# Side-chain replacements in a nanobody modelled against glutaredoxin

A phenylalanine sits in a loop just ahead of the Cys-Pro-Tyr-Cys motif of a glutaredoxin from Pseudomonadota, the target of this series. The site around it combines hydrophobic side chains with several arginines and aspartates.

Target sequence: MQNVVIYTTRFCPYCVRAKQLLDSKGVAYRERPVDNNPGLRAEMAAKAGRRSVPQIWIGDKYVGGCDDLMALERAGQLDKLLKAAESVEN

Starting nanobody (VHH) sequence: QLQLVESGGGLVQAGGSMRLSCAASGFTGIAVMGWHRQAPGKQRELVAKIADDETYYDDSVKGRFTISRDNTKNTVYLQMNSLKVEDTAVYYCAAEVARDYSLVIYWGQGTQVTVSS

A model of the two together, with the target as the first chain:
Amino acid sequence: MQNVVIYTTRFCPYCVRAKQLLDSKGVAYRERPVDNNPGLRAEMAAKAGRRSVPQIWIGDKYVGGCDDLMALERAGQLDKLLKAAESVEN
Amino acid sequence: QLQLVESGGGLVQAGGSMRLSCAASGFTGIAVMGWHRQAPGKQRELVAKIADDETYYDDSVKGRFTISRDNTKNTVYLQMNSLKVEDTAVYYCAAEVARDYSLVIYWGQGTQVTVSS
């Protein structure tokens, strides 16, 4: 089980793209929709330093948004992060 | 430069109707438009949103409120029917704009809707 969290809004195409990449890795991520939860959206913004979606964490590691996740994949680093987050979080 | 301008708010009797409008100017790449509201003592909550071919409504307004969009004007509307006192709130227009592989939300200044019994 990986501790992967993604914050999303309804109808967000970049949120869809980020989830598709995580799905392709077989990751059991936790989706946190912020559309109707202004407290959660504020919490995301405080942690990320940004109010945009998506915002992604792998374990305690702040990844960023869709482009940041895709950049990790292109650099060959995403699998390592996912594996590091898996072993202790249960 | 970038503006969301709401109009149409005011005072209405319970059971009545009201139509809100929000015009967006200066934006490129608006993917989603919508309406949120903030009642006294509560947090701002989503009421309805619209993308190209899909709409979403909060359960508290389904069947009473209709969101629509004029594709040529970047204008979103909220038709509010069968209004209840608990619909009293400041209603905010929101635009979610595609930027750098993310959506950034922009807000209007809000328009007061007051439903009296």

All structures and binding outcomes below came from a predictive model, and none was measured. Residues are numbered sequentially along each chain, without an antibody numbering scheme.

In the starting model, the target's phenylalanine, F11, was surrounded by the binder's V32 in CDR1 and K49, A51, E54 and Y56 in CDR2. CDR3 lay against target C12, P13 and Y14 and reached R41 and D67, while the framework met target D35, N36 and P38. Each mutant was made from and compared with the working design, meaning the best sequence up to that point.

## E54I+I105Y

E54I+I105Y gave a large predicted loss. In the starting binder, E54 of CDR2 rested against target F11, and I105 of CDR3 against target R41. The mutant could not be placed reliably, so its contacts offered no explanation and neither replacement could be singled out.

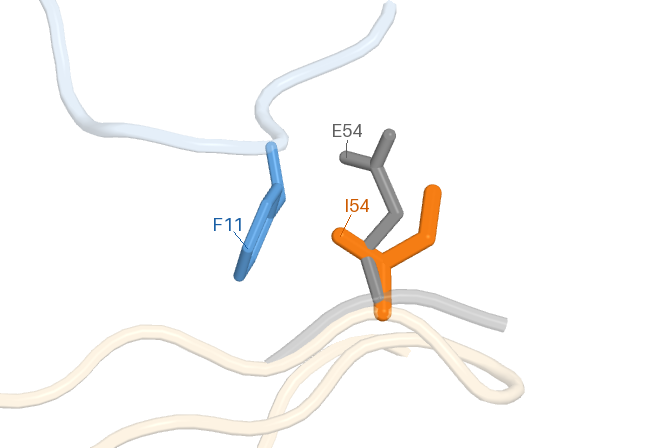
E54I overlaid on the earlier pose beside target F11, with the old side chain gray, the new one orange and the target blue. Only one of the repeated predictions is pictured each time, with dashes for its possible hydrogen bonds; the discussion ignores those that don't recur across predictions.

## K49F+Y56S

The CDR2 pair K49F+Y56S was predicted to be very harmful. Binder K49 had touched target F11, hydrogen-bonded to the R10 backbone and formed a salt bridge with D35, while binder Y56 lay against R10 and F11. No dependable pose emerged. Phenylalanine cannot make lysine's polar bonds and serine lacks tyrosine's broad ring, so either change could have contributed.

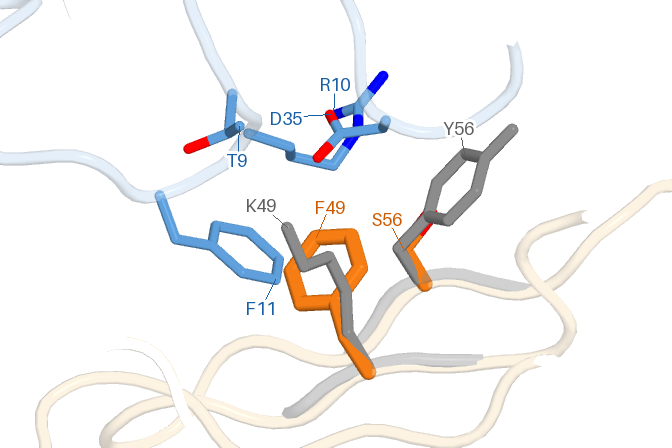
K49F+Y56S on the earlier pose, with target T9, R10, F11 and D35.

## Y101L+V104Y

Y101L+V104Y, in CDR3, produced a predicted gain and became the working design. Leucine at 101 kept the contacts that tyrosine had made with target Y14 and D67. At 104, valine had only grazed target S52, whereas tyrosine settled against it. The larger side chain plausibly added useful packing, although the pair did not separate the two effects.

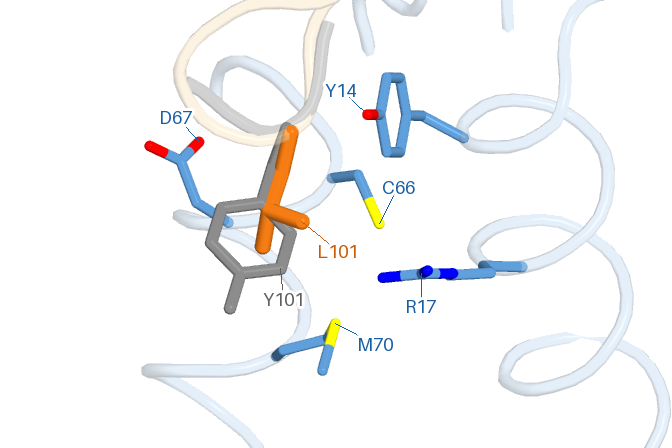
Y101L among target Y14, R17, C66, D67 and M70.

## L101Y+Y104K

A large predicted loss followed L101Y+Y104K. The binder's L101 had contacted target Y14 and D67, and its Y104 target S52, but the mutant's position was uncertain. Since the starting design had accommodated Y101, suspicion fell more on the lysine, whose positive charge may be unwelcome near target R51.

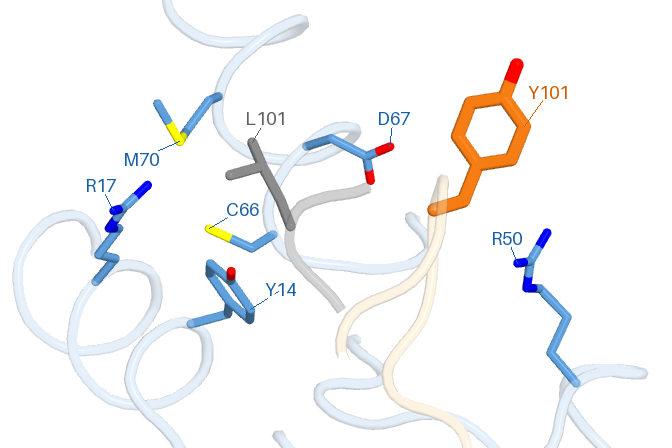
L101Y on the earlier pose, near target Y14, R17, D67 and M70.

## L103F+Y106M

L103F+Y106M was predicted to do substantial harm. Within CDR3, L103 had nestled against target C12 and shared a backbone hydrogen bond with V53, while Y106 hardly reached target R51. A rigid, bulkier ring at 103 might have disturbed that backbone pairing, but there was no trustworthy pose to confirm it.

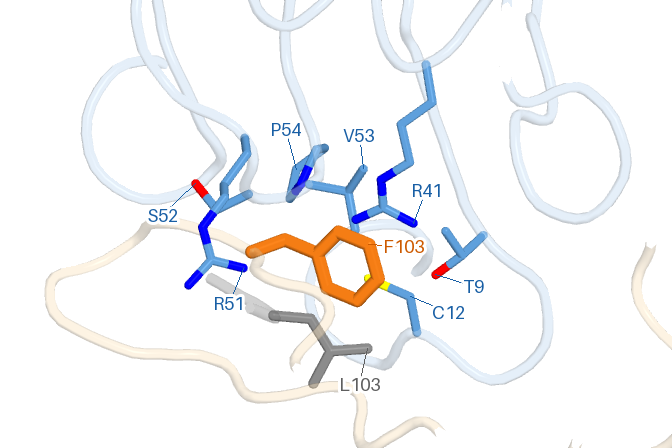
L103F on the earlier pose, near target C12, S52, V53 and P54.

## S102G+Y104E

S102G+Y104E was predicted to be harmless but brought no gain, and it was not kept. Binder position 102 skimmed target Y14, S52 and V53 as either serine or glycine. Glutamate at 104 preserved the packing against target S52 and added a salt bridge to R51, which may have compensated for the missing ring.

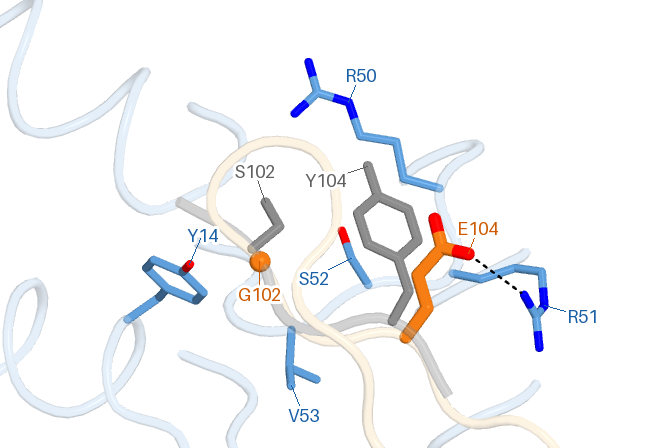
S102G+Y104E with target Y14, R50, R51, S52 and V53.

## L101Y+L103E

For L101Y+L103E, the prediction was a large loss. The two binder leucines had provided nonpolar contacts, L101 with target Y14 and D67 and L103 with C12. The mutant had no reliable placement. Burying a carboxylate near C12 would probably be costly, though the return of Y101 may also have mattered.

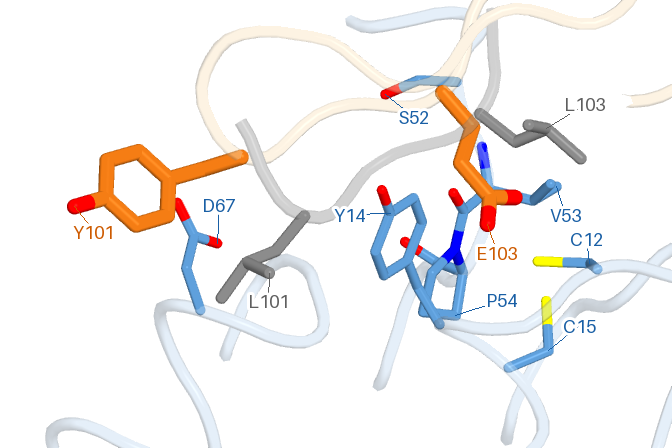
L101Y+L103E on the earlier pose, near target C12, Y14, V53 and D67.

## I50Q+S102R

I50Q+S102R was predicted to be strongly harmful. Binder I50, in CDR2, had only brushed target F11, and binder S102 was similarly marginal at Y14, S52 and V53. Such light contacts did not explain why a clear pose was lost. Glutamine might have unsettled CDR2, or arginine might have lacked room.

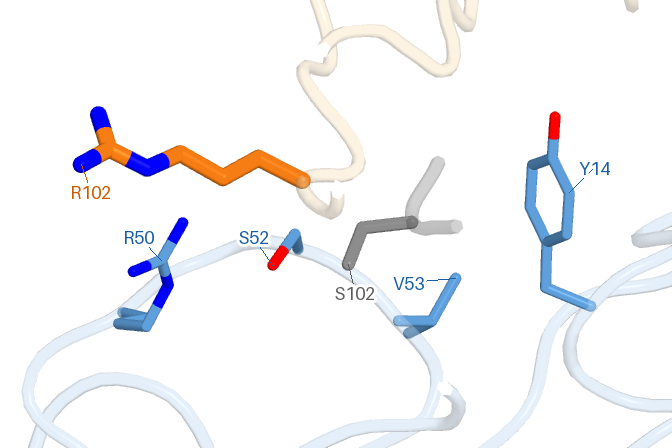
S102R on the earlier pose, with target Y14, R50, S52 and V53.

## A98V+S102L

The CDR3 replacements A98V+S102L led to a large predicted loss. Binder A98 had sat directly against target Y14, which S102 touched lightly, and the new contacts could not be assigned. Both replacements added bulk, suggesting that space around this tyrosine was limited.

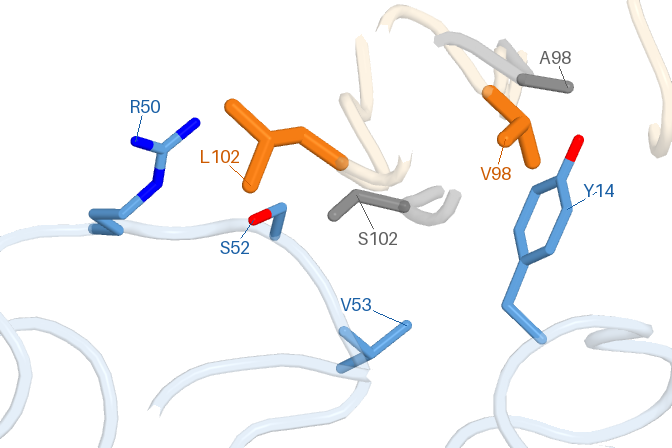
A98V+S102L on the earlier pose, with target Y14, R50, S52 and V53.

## I105E

I105E yielded a predicted gain and was carried forward. The CDR3 isoleucine had leaned on target R41 and made a backbone hydrogen bond to R51. Glutamate still lay against R41 and, although that hydrogen bond was no longer seen, formed salt bridges with both arginines. This single replacement suggested that the basic patch was better matched by an acid than by a purely hydrophobic side chain.

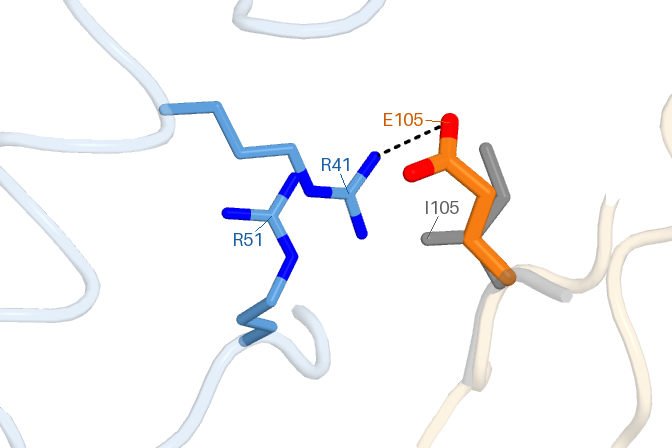
I105E with target R41 and R51.

## E96D+Y104F

With E96D+Y104F came a large predicted loss. In the working design, E96 of CDR3 hydrogen-bonded to target T9, and Y104 lay against target S52. Both replacements were conservative, yet the mutant could not be positioned with confidence. Aspartate may have been too short to reach T9, but a role for the lost tyrosine hydroxyl could not be excluded.

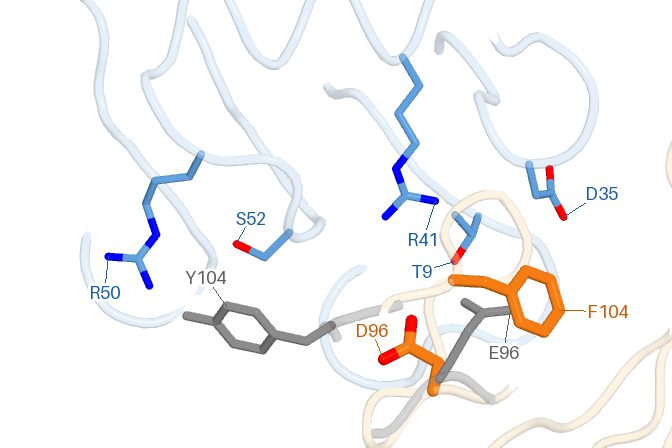
E96D+Y104F on the earlier pose, near target T9, D35, R41 and S52.

## E105P

E105P was predicted to be severely harmful. It removed the binder carboxylate that had paired with target R41 and R51, and no convincing pose remained. Proline also restricts the backbone and lacks an amide hydrogen, so distortion of CDR3 may have compounded the loss of charge.

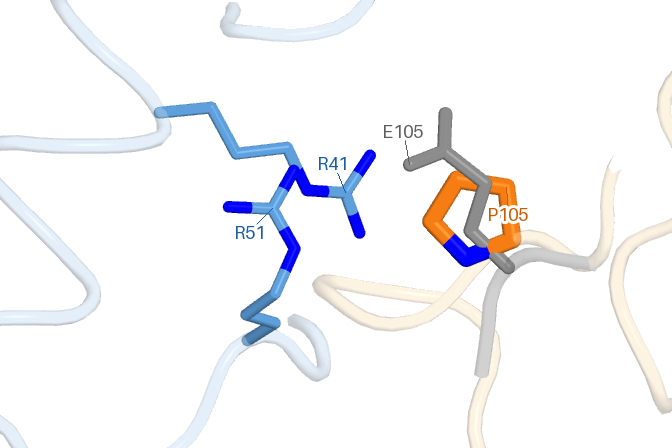
E105P on the earlier pose, with target R41 and R51.

## Y104S

Y104S resulted in a predicted loss. Where the binder's tyrosine had pressed against target S52, serine scarcely reached it. This isolated change supported the inference that position 104 benefited from a side chain long enough to pack there, as tyrosine and glutamate had been.

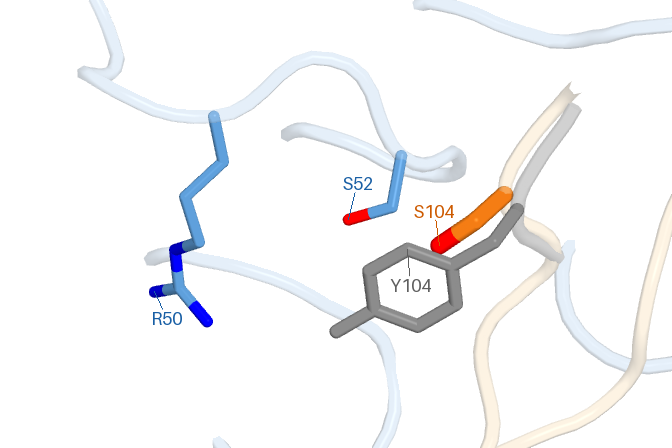
Y104S beside target R50 and S52.

## D52L+S102G

The predicted effect of D52L+S102G was a large loss. Binder D52, in CDR2, had no persistent contact with the target, and S102 only faint ones, so contacts did not account for the result or for the mutant's uncertain pose. G102 had been tolerated alongside Y104E, which pointed tentatively to a role for D52 in shaping CDR2.

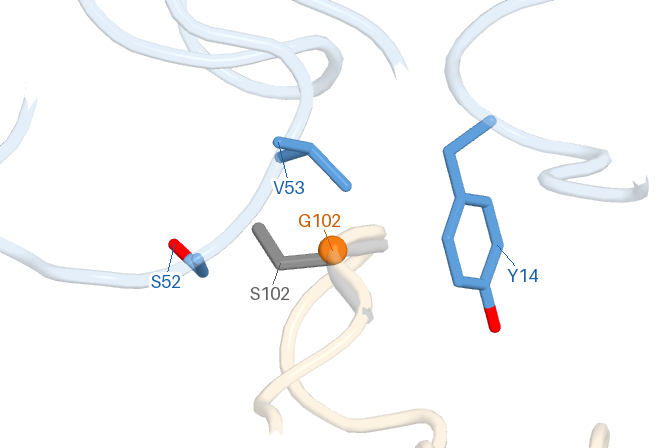
S102G with target Y14, S52 and V53.

## Y56E+L101R

Y56E+L101R was predicted to be highly harmful. Binder E56 still touched target R10 and F11 but brought negative charge close to D35. Binder R101 retained contact with target Y14 and D67 and gained a salt bridge to D67, yet approached the positively charged R17. The hydrogen bond from binder K49 to the target R10 backbone also disappeared. Repulsion and this lost bond apparently outweighed the new salt bridge.

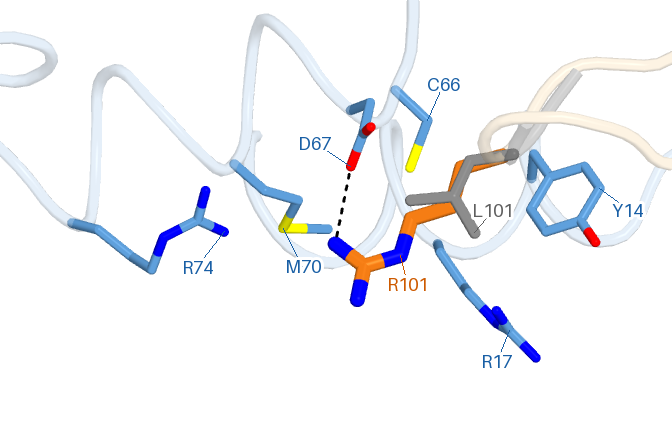
L101R among target Y14, R17, D67, M70 and R74.

## D100S

D100S left predicted binding essentially unchanged and was not adopted. Aspartate and serine at this CDR3 position both made only glancing contact with target D67, suggesting that the charge mattered little there.

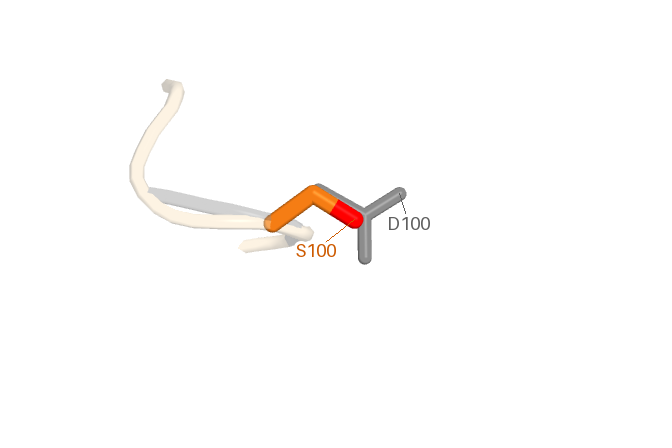
D100S, with no target residue near enough to be drawn.

## E54Y+Y104E

E54Y+Y104E incurred a large predicted loss. Binder E54 had flanked target F11, and Y104 target S52, but the mutant's contacts were unresolved. Because E104 had been tolerated earlier, crowding of F11 by tyrosine was one plausible cause. That earlier mutant, however, carried G102 and lacked E105, so adjacent glutamates were another.

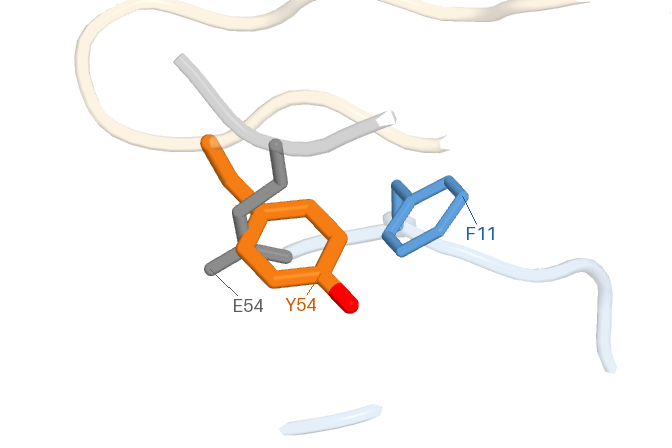
E54Y beside target F11.

## L101F+Y104T

L101F+Y104T was predicted to be harmful. Phenylalanine at binder position 101 met target Y14 and D67, as leucine had, while threonine at 104 gave up most of the contact with target S52. The resemblance to Y104S suggested that the short side chain was responsible, though F101 was not tested alone.

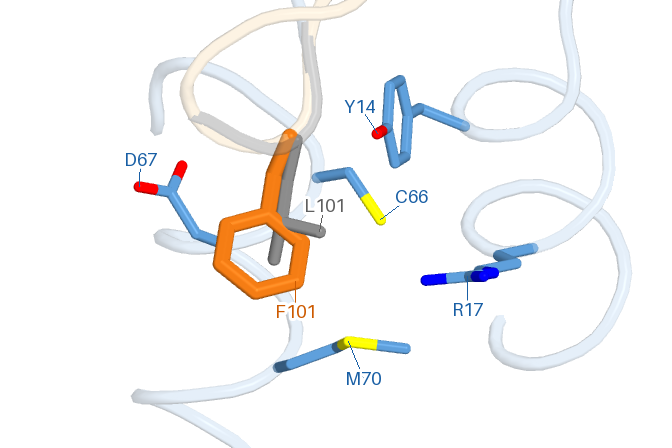
L101F among target Y14, R17, C66, D67 and M70.

## A31V+D100G

A31V+D100G brought a predicted gain, and both replacements entered the working design. In CDR1, A31 had made no lasting target contact, whereas valine reached target P13, which binder L103 ceased to touch. Position 100 stayed peripheral, grazing target Y14 instead of D67. The new hydrophobic contact was a plausible source of the gain, but glycine may also have eased the CDR3 conformation.

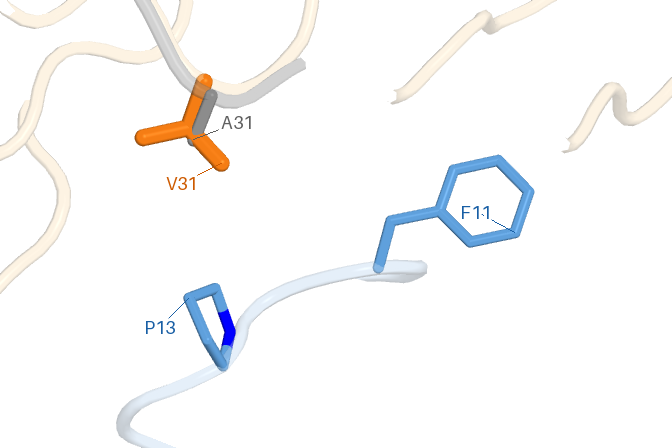
A31V with target F11 and P13.

## The design with A31V+D100G+Y101L+V104Y+I105E

The best design overall combined these five replacements. It showed a large predicted gain over the start, and its interface was modelled with confidence.

Final sequence: QLQLVESGGGLVQAGGSMRLSCAASGFTGIVVMGWHRQAPGKQRELVAKIADDETYYDDSVKGRFTISRDNTKNTVYLQMNSLKVEDTAVYYCAAEVARGLSLYEYWGQGTQVTVSS

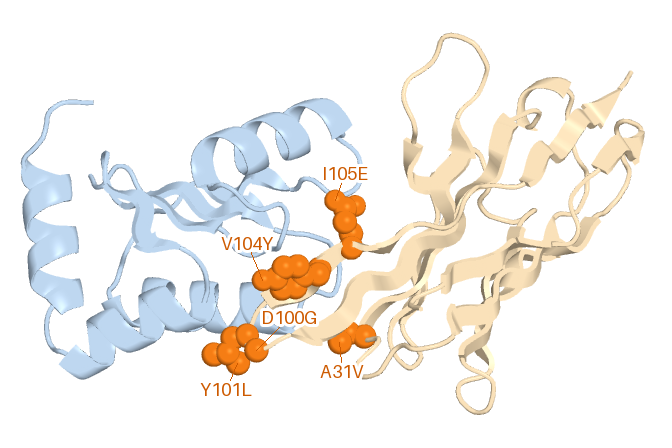
The whole final complex, with the target pale blue, the binder pale orange and side chains that differ from the start as orange spheres.

The predictions favored a binder that enclosed target F11 with V32, K49, A51, E54 and Y56, with K49 also pairing with target D35. Along target C12, P13 and Y14, they favored modest aliphatic side chains at binder positions 31, 98, 101 and 103. Hydrogen bonds tied binder E96 to target T9, and the backbones of binder L46 and L103 to target N36 and V53, respectively. The best-isolated preferences were for glutamate at 105, facing target R41 and R51, and for a side chain at 104 that could reach target S52, such as tyrosine.

The predictions disfavored proline at 105 and serine at 104. Less certainly, because the evidence came from paired replacements, they argued against added bulk at 98, 102 or 103, an acid at 103, a shorter side chain at 96, and changes to the CDR2 residues around F11. Charges were best placed with the neighboring target residues in view: an acid near D35, or a base near R17 or R51, accompanied large predicted losses.